# Mutating an antibody against a GNAT family N-acetyltransferase

The target is a GNAT family N-acetyltransferase from Pseudomonadota. Its site combines helical surfaces with neighbouring loops, presenting charged side chains beside hydrophobic ones. The binder is an antibody Fv, numbered sequentially along each chain.

Target sequence: MTDYSCLLETPSVQVYQALRTGSGLSGKTDEAALRGLPNTLFAVQILHQSQPVGMGRVIGDGGCFFQVVDIAVLKAHQGKGLGKRIMGEILKYIEANVPESGYVSLIADGQAQDLYAQFGFVHTAPRSVGMAYRRPGEGA

Starting heavy and light chains: VH: QVQLKESGPGLVAPSQSLSITCTVSGFSLTSYDVNWVRQPPGKGLEWLGMISDDGSLAYNSALKSRLSISKDNSKSQVFLKMNSLHTDDTARYYCARVMRLSLDYWGQGTTLTVSS VL: DIQMTQSPASLSASVGETVTITCRASGNEELLVAWYQQKQGKSPQLLVYYDSKLADGVPSRFSGSGSGTQYSLKINSLQPEDFGSYYCQHGDYAPSTFGGGTKLEIK

Structure prediction before any mutation:
Amino acid sequence: MTDYSCLLETPSVQVYQALRTGSGLSGKTDEAALRGLPNTLFAVQILHQSQPVGMGRVIGDGGCFFQVVDIAVLKAHQGKGLGKRIMGEILKYIEANVPESGYVSLIADGQAQDLYAQFGFVHTAPRSVGMAYRRPGEGA
Amino acid sequence: QVQLKESGPGLVAPSQSLSITCTVSGFSLTSYDVNWVRQPPGKGLEWLGMISDDGSLAYNSALKSRLSISKDNSKSQVFLKMNSLHTDDTARYYCARVMRLSLDYWGQGTTLTVSS
Amino acid sequence: DIQMTQSPASLSASVGETVTITCRASGNEELLVAWYQQKQGKSPQLLVYYDSKLADGVPSRFSGSGSGTQYSLKINSLQPEDFGSYYCQHGDYAPSTFGGGTKLEIK
Repeated sequence: MTDYSCLLETPSVQVYQALRTGSGLSGKTDEAALRGLPNTLFAVQILHQSQPVGMGRVIGDGGCFFQVVDIAVLKAHQGKGLGKRIMGEILKYIEANVPESGYVSLIADGQAQDLYAQFGFVHTAPRSVGMAYRRPGEGA
Repeated sequence: QVQLKESGPGLVAPSQSLSITCTVSGFSLTSYDVNWVRQPPGKGLEWLGMISDDGSLAYNSALKSRLSISKDNSKSQVFLKMNSLHTDDTARYYCARVMRLSLDYWGQGTTLTVSS
Repeated sequence: DIQMTQSPASLSASVGETVTITCRASGNEELLVAWYQQKQGKSPQLLVYYDSKLADGVPSRFSGSGSGTQYSLKINSLQPEDFGSYYCQHGDYAPSTFGGGTKLEIK
């Protein structure tokens, strides 16, 4: 048994940035993180020897729409079931706090969709599809 | 459709080893965890261990020294091995799929009798 | 490891009655508990996941709930097919554990 534990607390900007980039996700600017993290509805961090090694967050309006974001585990700690542990904590939050008619969604990258499917997330296609705003001047 | 089926030796002598195979269909072992559960005659369910979609393992703490779980993703098979059998290991052995933190599909189980 | 203490161990009831079976988790963690029905000679079948969600095909007379470390399965208006054994289980993380079971018998 490894010494992993959960901390149900929004990460600091420094921890947040380290977990995003150390897990293979793109970084966020400090301004984006400083403005965004205080608006977190629920967060979990996974600790190993008191050091954060994984996280997950739920954002939204607290009633109608919720999004699961920032599911991240440091590369050295991947393959140990921590993503499932993070999703378990998120599902506890969802089942206790999302009211009737509340809509919970996420955008799954690559193989991460297999993780989310095991917790009951399904593709919304063909009834709906995800769309992302592309800033003017990007991607030519 | 999702199915799991256990097959094993039926009868084994004490001190020998058990090997049970769980053959699955309707889902990929790279996308779901599989748990092993046993039930002695007239008694309750006992969780034995699991193998995850990525190959991670966990075992019942009291039985850990005697258990080994493995799988062959290409053959859709999960294997349970148990060493140093006792008559107390007489039970029906199940494999089951994990979905939503619960066991949504179970095999029919296979009975192991440990007797001289 | 989390222990699941299930009660009662056995229960006699008549068709049409309402019964409640409980599980208590050791420790202080809230869990997402599942409930299983096992008819004699058959494999267990999932009834409830995430404390209170009914598995596909499970009649609405079954309901689950959880608060703190206490979890309950309630069966309203018992039918003849509801008699058998019931088990709670936590699968939040390994090692997973089952409750000791409740044998529900016809009176």

All structures and outcomes here are model predictions, untested by experiment.

Initially, the heavy chain meets target Gly79, Lys84, Gln118, Phe119 and Gly120, while the light chain meets target Leu91, Lys92, Glu95 and Phe119. Each design is built from the best so far, the incumbent, and compared with it.

## Heavy S52D and light E30D

Heavy Ser52 grazes target Lys84, and the backbone of light Glu30 hydrogen-bonds to target Lys92. What does aspartate do at both positions?

Result: The pair is predicted to be neutral and is not kept. Heavy Asp52 adds a salt bridge to Lys84, and the backbone bond persists. Heavy Asp33 and Asp53 already pair with that lysine, so another acid may add little.

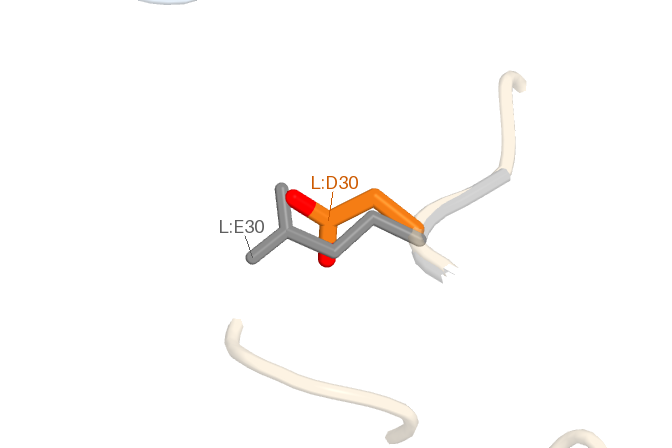
Light E30D, with no target residue near enough to draw; close-ups show old side chains gray, new ones orange and target residues blue. In every panel, a dashed line is a polar contact in that particular model; the text counts only contacts that most of the models share.

## Heavy S52I and S56Q

Heavy Ser52 lies near target Lys84, and heavy Ser56 hydrogen-bonds to the target's Gly79 backbone. How do larger side chains fare?

Result: These mutations are predicted to be strongly deleterious. No reliable pose emerges, so crowding near Lys84 is only a guess.

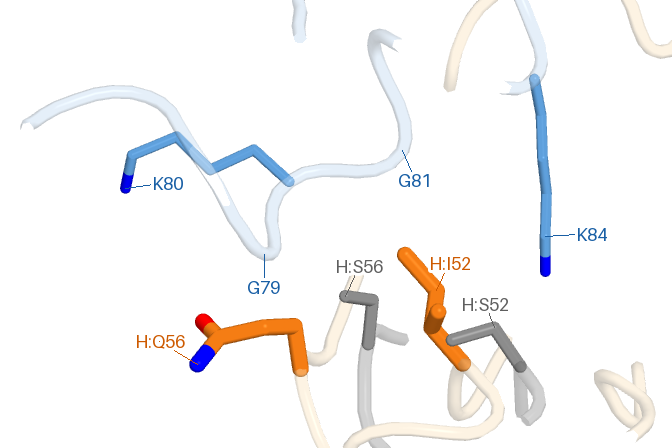
Heavy S56Q and S52I with target Gly79, Lys80, Gly81 and Lys84.

## Heavy S31K and S56I, light K53R

Heavy Ser31 bonds through its backbone to target Gln118, heavy Ser56 bonds to target Gly79, and light Lys53 pairs with target Glu95. What follows from changing all three?

Result: The combination is predicted to be beneficial and becomes the incumbent. Heavy Lys31 keeps the backbone bond and reaches target Asp114, heavy Ile56 rests against target Gly79 and Lys80, and light Arg53 retains the salt bridge. Broader contact may explain the gain, though no single mutation can be credited.

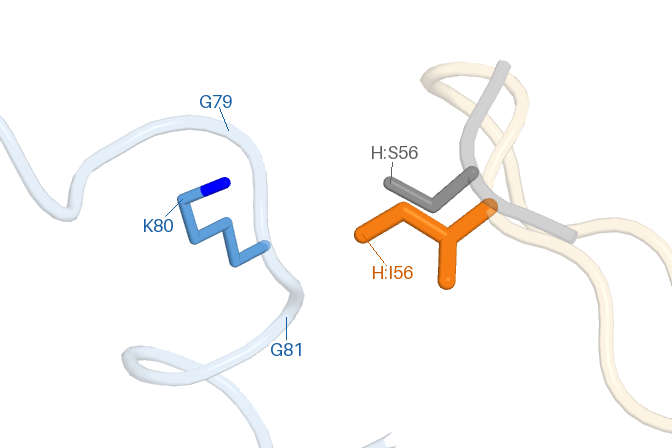
Heavy S56I with target Gly79, Lys80 and Gly81.

## Light Y50V and R53Y

Light Tyr50 lies against target Leu91 and Glu95 and hydrogen-bonds to the target's Phe119 backbone; light Arg53 pairs with Glu95. What if the tyrosine changes position?

Result: The change is predicted to be strongly deleterious. Both new residues touch the target, but the hydrogen bond and salt bridge disappear, suggesting that packing alone is insufficient here.

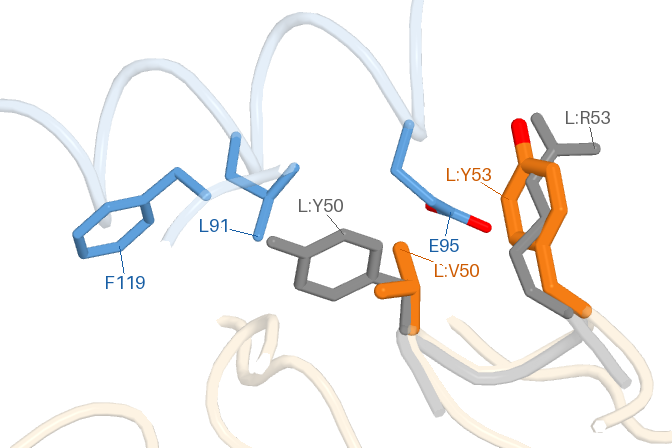
Light Y50V and R53Y with target Leu91, Glu95 and Phe119.

## Heavy D54L and I56S, light L31V

Heavy Asp54 now only skims target Gly79, heavy Ile56 covers target Gly79 and Lys80, and light Leu31 brushes target Lys92. How does this trio respond?

Result: The set is predicted to be deleterious. Heavy Leu54 makes no lasting contact, light Val31 stays marginal, and heavy Ser56 recovers its original hydrogen bond. Losing the isoleucine's packing may contribute.

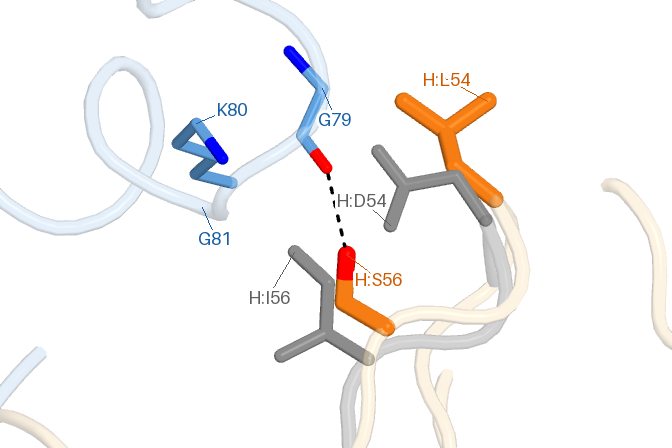
Heavy I56S and D54L with target Gly79, Lys80 and Gly81.

## Light L31I and L32Q

Light Leu31 grazes target Lys92, while light Leu32 nestles against target Leu91, Lys92 and Glu95. What does a polar residue at 32 bring?

Result: Together, the mutations are predicted to be highly deleterious. Light Gln32 bonds to the target's Gly88 backbone but leaves Leu91. Light Ile31 and Asp51 engage Lys92, yet light Tyr50 loses its hydrogen bond and light Asp92 nears the like-charged target Glu89. The new polar contacts apparently cannot offset this disruption.

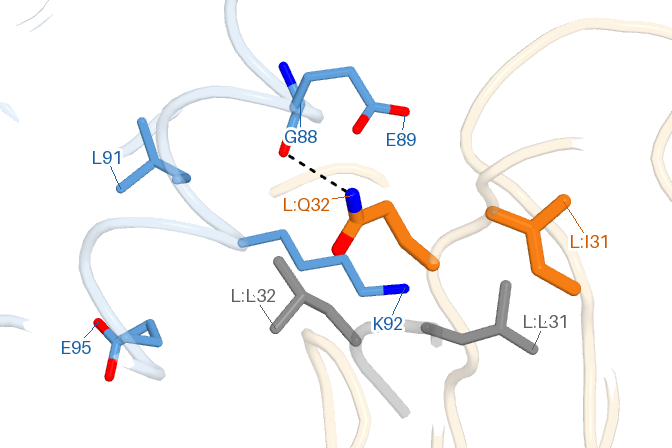
Light L32Q and L31I with target Gly88, Glu89, Leu91, Lys92 and Glu95.

## Heavy Y32K and light L32K

Heavy Tyr32 skims target Gln118, and light Leu32 contacts target Leu91, Lys92 and Glu95. How do two lysines compare?

Result: A large deleterious effect is predicted. Heavy Lys32 remains peripheral. Light Lys32 gains a salt bridge to target Glu89 but abandons Leu91, and light Tyr50 again loses its hydrogen bond. Hydrophobic contact seems more valuable here than an ion pair.

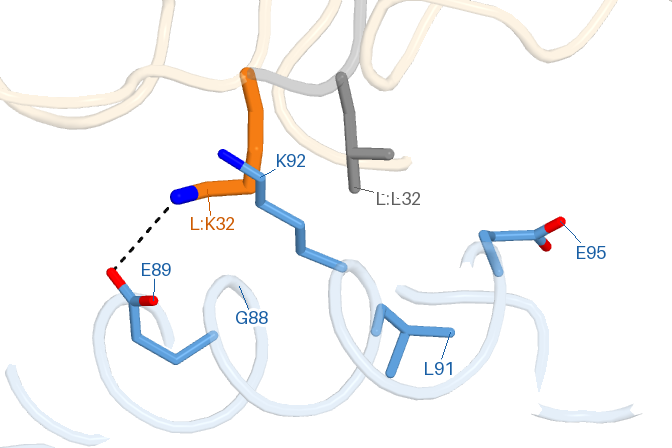
Light L32K with target Gly88, Glu89, Leu91, Lys92 and Glu95.

## Heavy L101Q, light L31D and L32N

Heavy Leu101 leans on target Phe119, light Leu31 brushes target Lys92, and light Leu32 meets target Leu91, Lys92 and Glu95. What happens when all three turn polar?

Result: This is predicted to be severely deleterious. The pose shifts. Heavy Gln101 still meets Phe119 and the light Asp31 backbone bonds to Lys92, but light Asn32 scarcely reaches the target. Lost hydrophobic packing is a plausible cause.

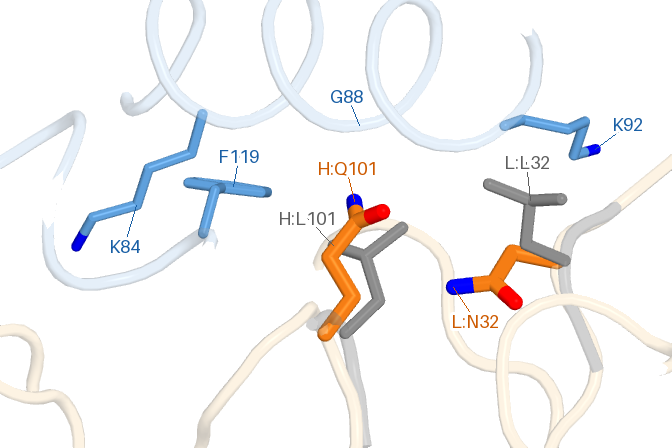
Light L32N and heavy L101Q with target Lys84, Gly88, Lys92 and Phe119, the old binder overlaid on the new pose.

## Light L32Y and Y50K

Light Leu32 and Tyr50 both contact target Leu91 and Glu95. What do a ring and a positive charge do in their places?

Result: The pair is predicted to be strongly deleterious, leaving the binder's placement uncertain. Tyrosine may be too bulky at 32, and lysine lacks the ring at 50.

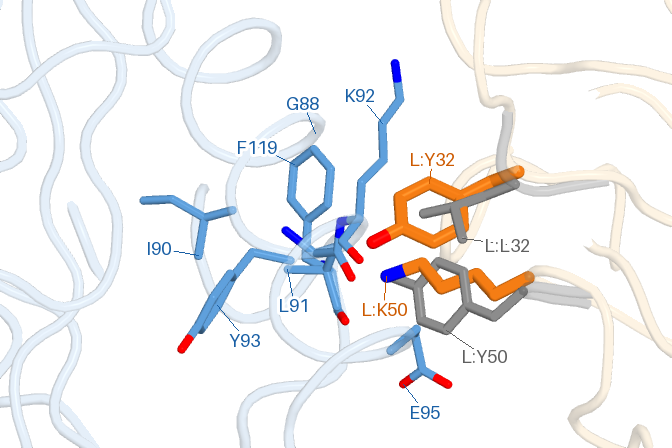
Light L32Y and Y50K overlaid on the earlier pose, near target Leu91, Lys92, Glu95 and Phe119.

## Heavy I56E and L101V, light L31W

Heavy Ile56 covers target Gly79 and Lys80, heavy Leu101 meets target Phe119, and light Leu31 grazes target Lys92. How do these shifts in charge and size play out?

Result: They are predicted to be highly deleterious. Without a dependable pose, contacts cannot explain why.

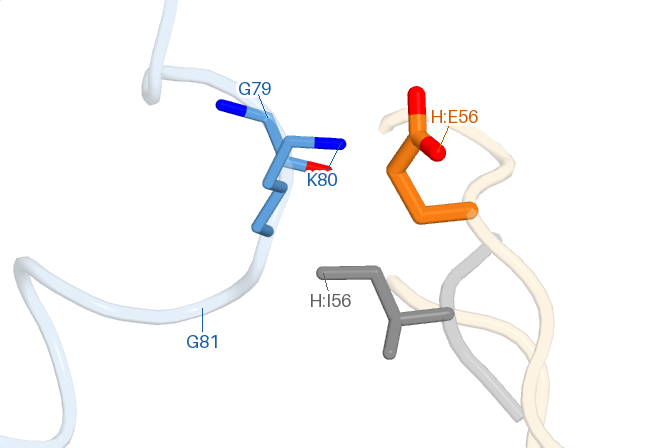
Heavy I56E with target Gly79, Lys80 and Gly81.

## Heavy Y32F, D53S and D54S

Heavy Asp53 pairs with target Lys84 and hydrogen-bonds to target Gln118. Heavy Tyr32 and Asp54 only brush target Gln118 and Gly79, respectively. What does trimming them do?

Result: The design yields no trustworthy pose, and the trio is predicted to be strongly deleterious. Losing Asp53 is the likeliest cause, since it contributes the most contact.

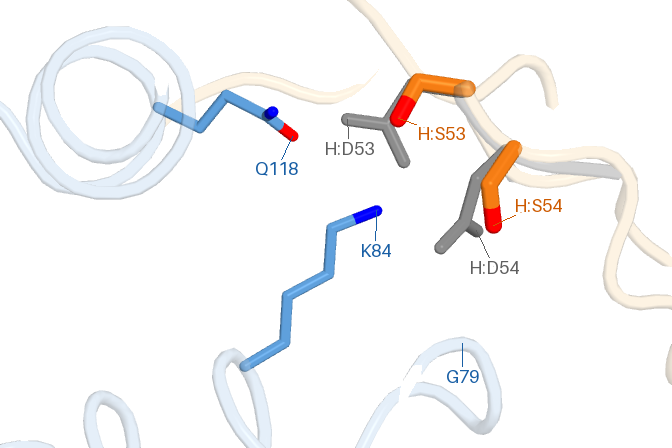
Heavy D53S and D54S overlaid on the earlier pose, with target Gly79, Lys84 and Gln118.

## Heavy D33N and D54N

Heavy Asp33 forms a salt bridge with target Lys84, while heavy Asp54 skims target Gly79. How do uncharged amides of similar shape compare?

Result: The swap is predicted to be severely deleterious, with no well-defined complex. Because shape changes little, the lost charge probably matters.

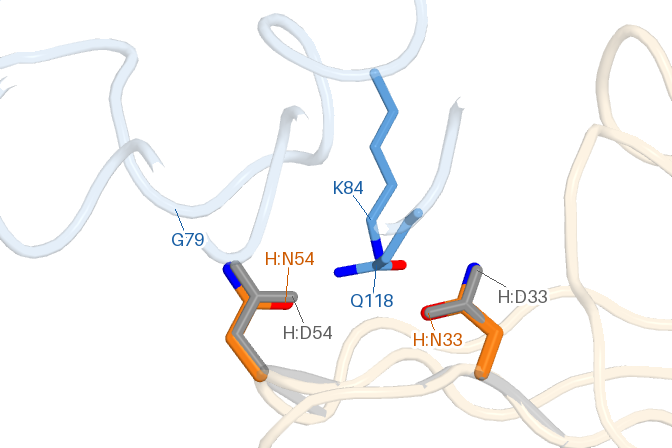
Heavy D33N and D54N overlaid on the earlier pose, with target Gly79, Lys84 and Gln118.

## Heavy D54E and light E30P

Heavy Asp54 grazes target Gly79, and the light Glu30 backbone bonds to target Lys92. What do a longer acid and a proline do?

Result: This pair is predicted to be beneficial and joins the incumbent. The contacts stay the same and offer no explanation. Proline may stiffen its loop while its carbonyl still accepts the hydrogen bond.

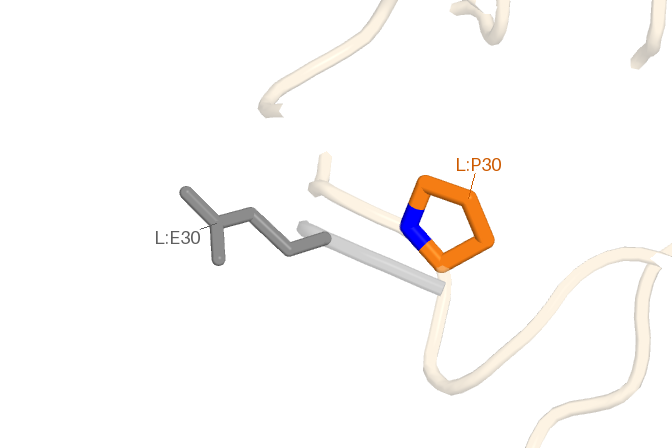
Light E30P, the old binder overlaid on the new pose, with no target residue near enough to draw.

## Light D51T and P95R

Neither light Asp51 nor light Pro95 contacts the target consistently. What does replacing them do?

Result: The mutations are predicted to be beneficial and are carried forward. Neither new residue makes steady contact, but light Tyr93 gains a hydrogen bond to target Arg85, suggesting an indirect effect on loop shape.

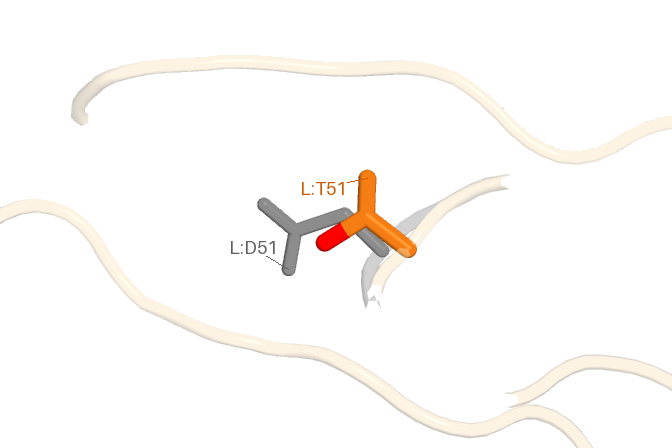
Light D51T, with no target residue near enough to draw.

## Heavy D33H and R100A, light Y93D

Heavy Asp33 pairs with target Lys84. Heavy Arg100 touches target Gly120 and bonds backbone to backbone with target Gln118. Light Tyr93 contacts target Met1, Lys84 and Arg85. How do the replacements fare?

Result: The combination is predicted to be strongly deleterious, and no credible pose remains. Removing an acid and two large contacting side chains probably costs too much.

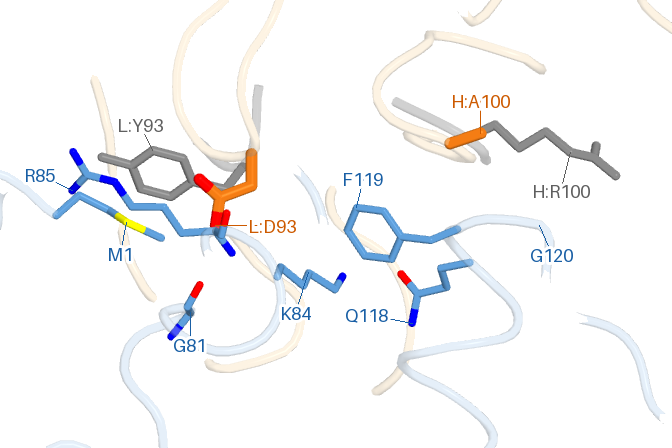
Light Y93D and heavy R100A near target Met1, Lys84, Arg85, Gln118 and Gly120.

## Heavy K31D and D33N, light R53K

Heavy Lys31 touches target Asp114 and Gln118, heavy Asp33 pairs with target Lys84, and light Arg53 with target Glu95. What does this redistribution of charge do?

Result: A large deleterious effect is predicted. Heavy Asp31 sits near the like-charged Asp114, heavy Asn33 offers Lys84 only a hydrogen bond, and light Lys53 keeps the salt bridge. Poorer charge matching is the likely reason.

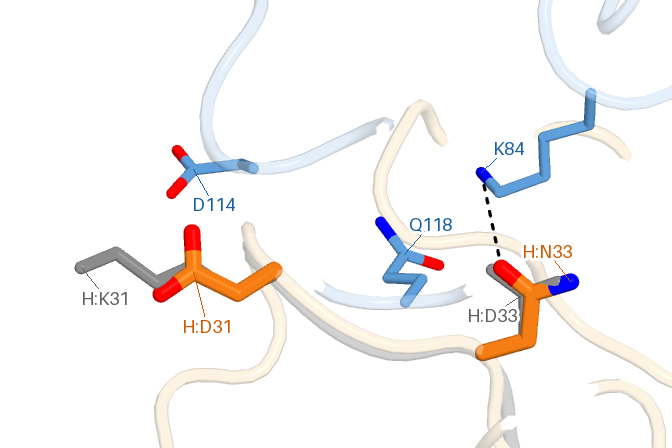
Heavy K31D and D33N with target Lys84, Asp114 and Gln118.

## The best design

The best design carries heavy S31K, D54E and S56I with light E30P, D51T, K53R and P95R. It is predicted to be far better than the start, with a confidently modelled interface.

Final sequences: VH: QVQLKESGPGLVAPSQSLSITCTVSGFSLTKYDVNWVRQPPGKGLEWLGMISDEGILAYNSALKSRLSISKDNSKSQVFLKMNSLHTDDTARYYCARVMRLSLDYWGQGTTLTVSS VL: DIQMTQSPASLSASVGETVTITCRASGNEPLLVAWYQQKQGKSPQLLVYYTSRLADGVPSRFSGSGSGTQYSLKINSLQPEDFGSYYCQHGDYARSTFGGGTKLEIK

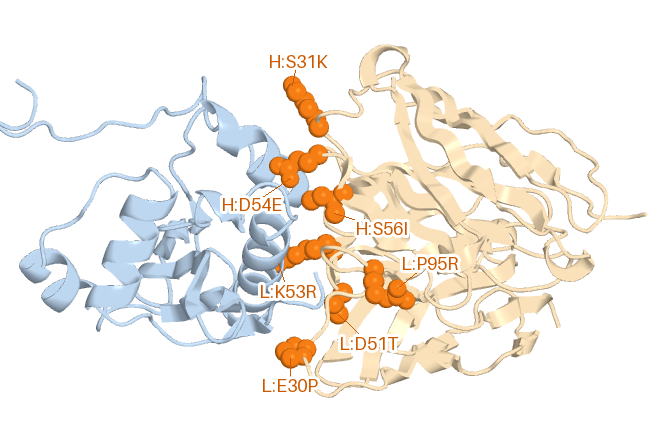
The final complex, with the target pale blue, the binder pale orange and mutated side chains as orange spheres.

## What this target wants

The predictions favor acids at heavy 33 and 53 facing target Lys84, a positive residue at light 53 facing target Glu95, and lysine at heavy 31 beside target Asp114. They also favor compact hydrophobic side chains: light Leu32 against target Leu91, heavy Leu101 against target Phe119, and heavy Ile56 over target Gly79 and Lys80.

Light Tyr50 and Tyr93 combine packing with hydrogen bonds to the target's Phe119 backbone and Arg85, respectively. Heavy Met99 and Arg100 hold target Gln118, and the light Pro30 backbone bonds to target Lys92.

The predictions argue against neutralizing the acids facing Lys84, placing an acid beside Asp114, removing those tyrosines, or making light 32 polar or bulky. Since mutations always come in groups, each single-position preference remains an inference.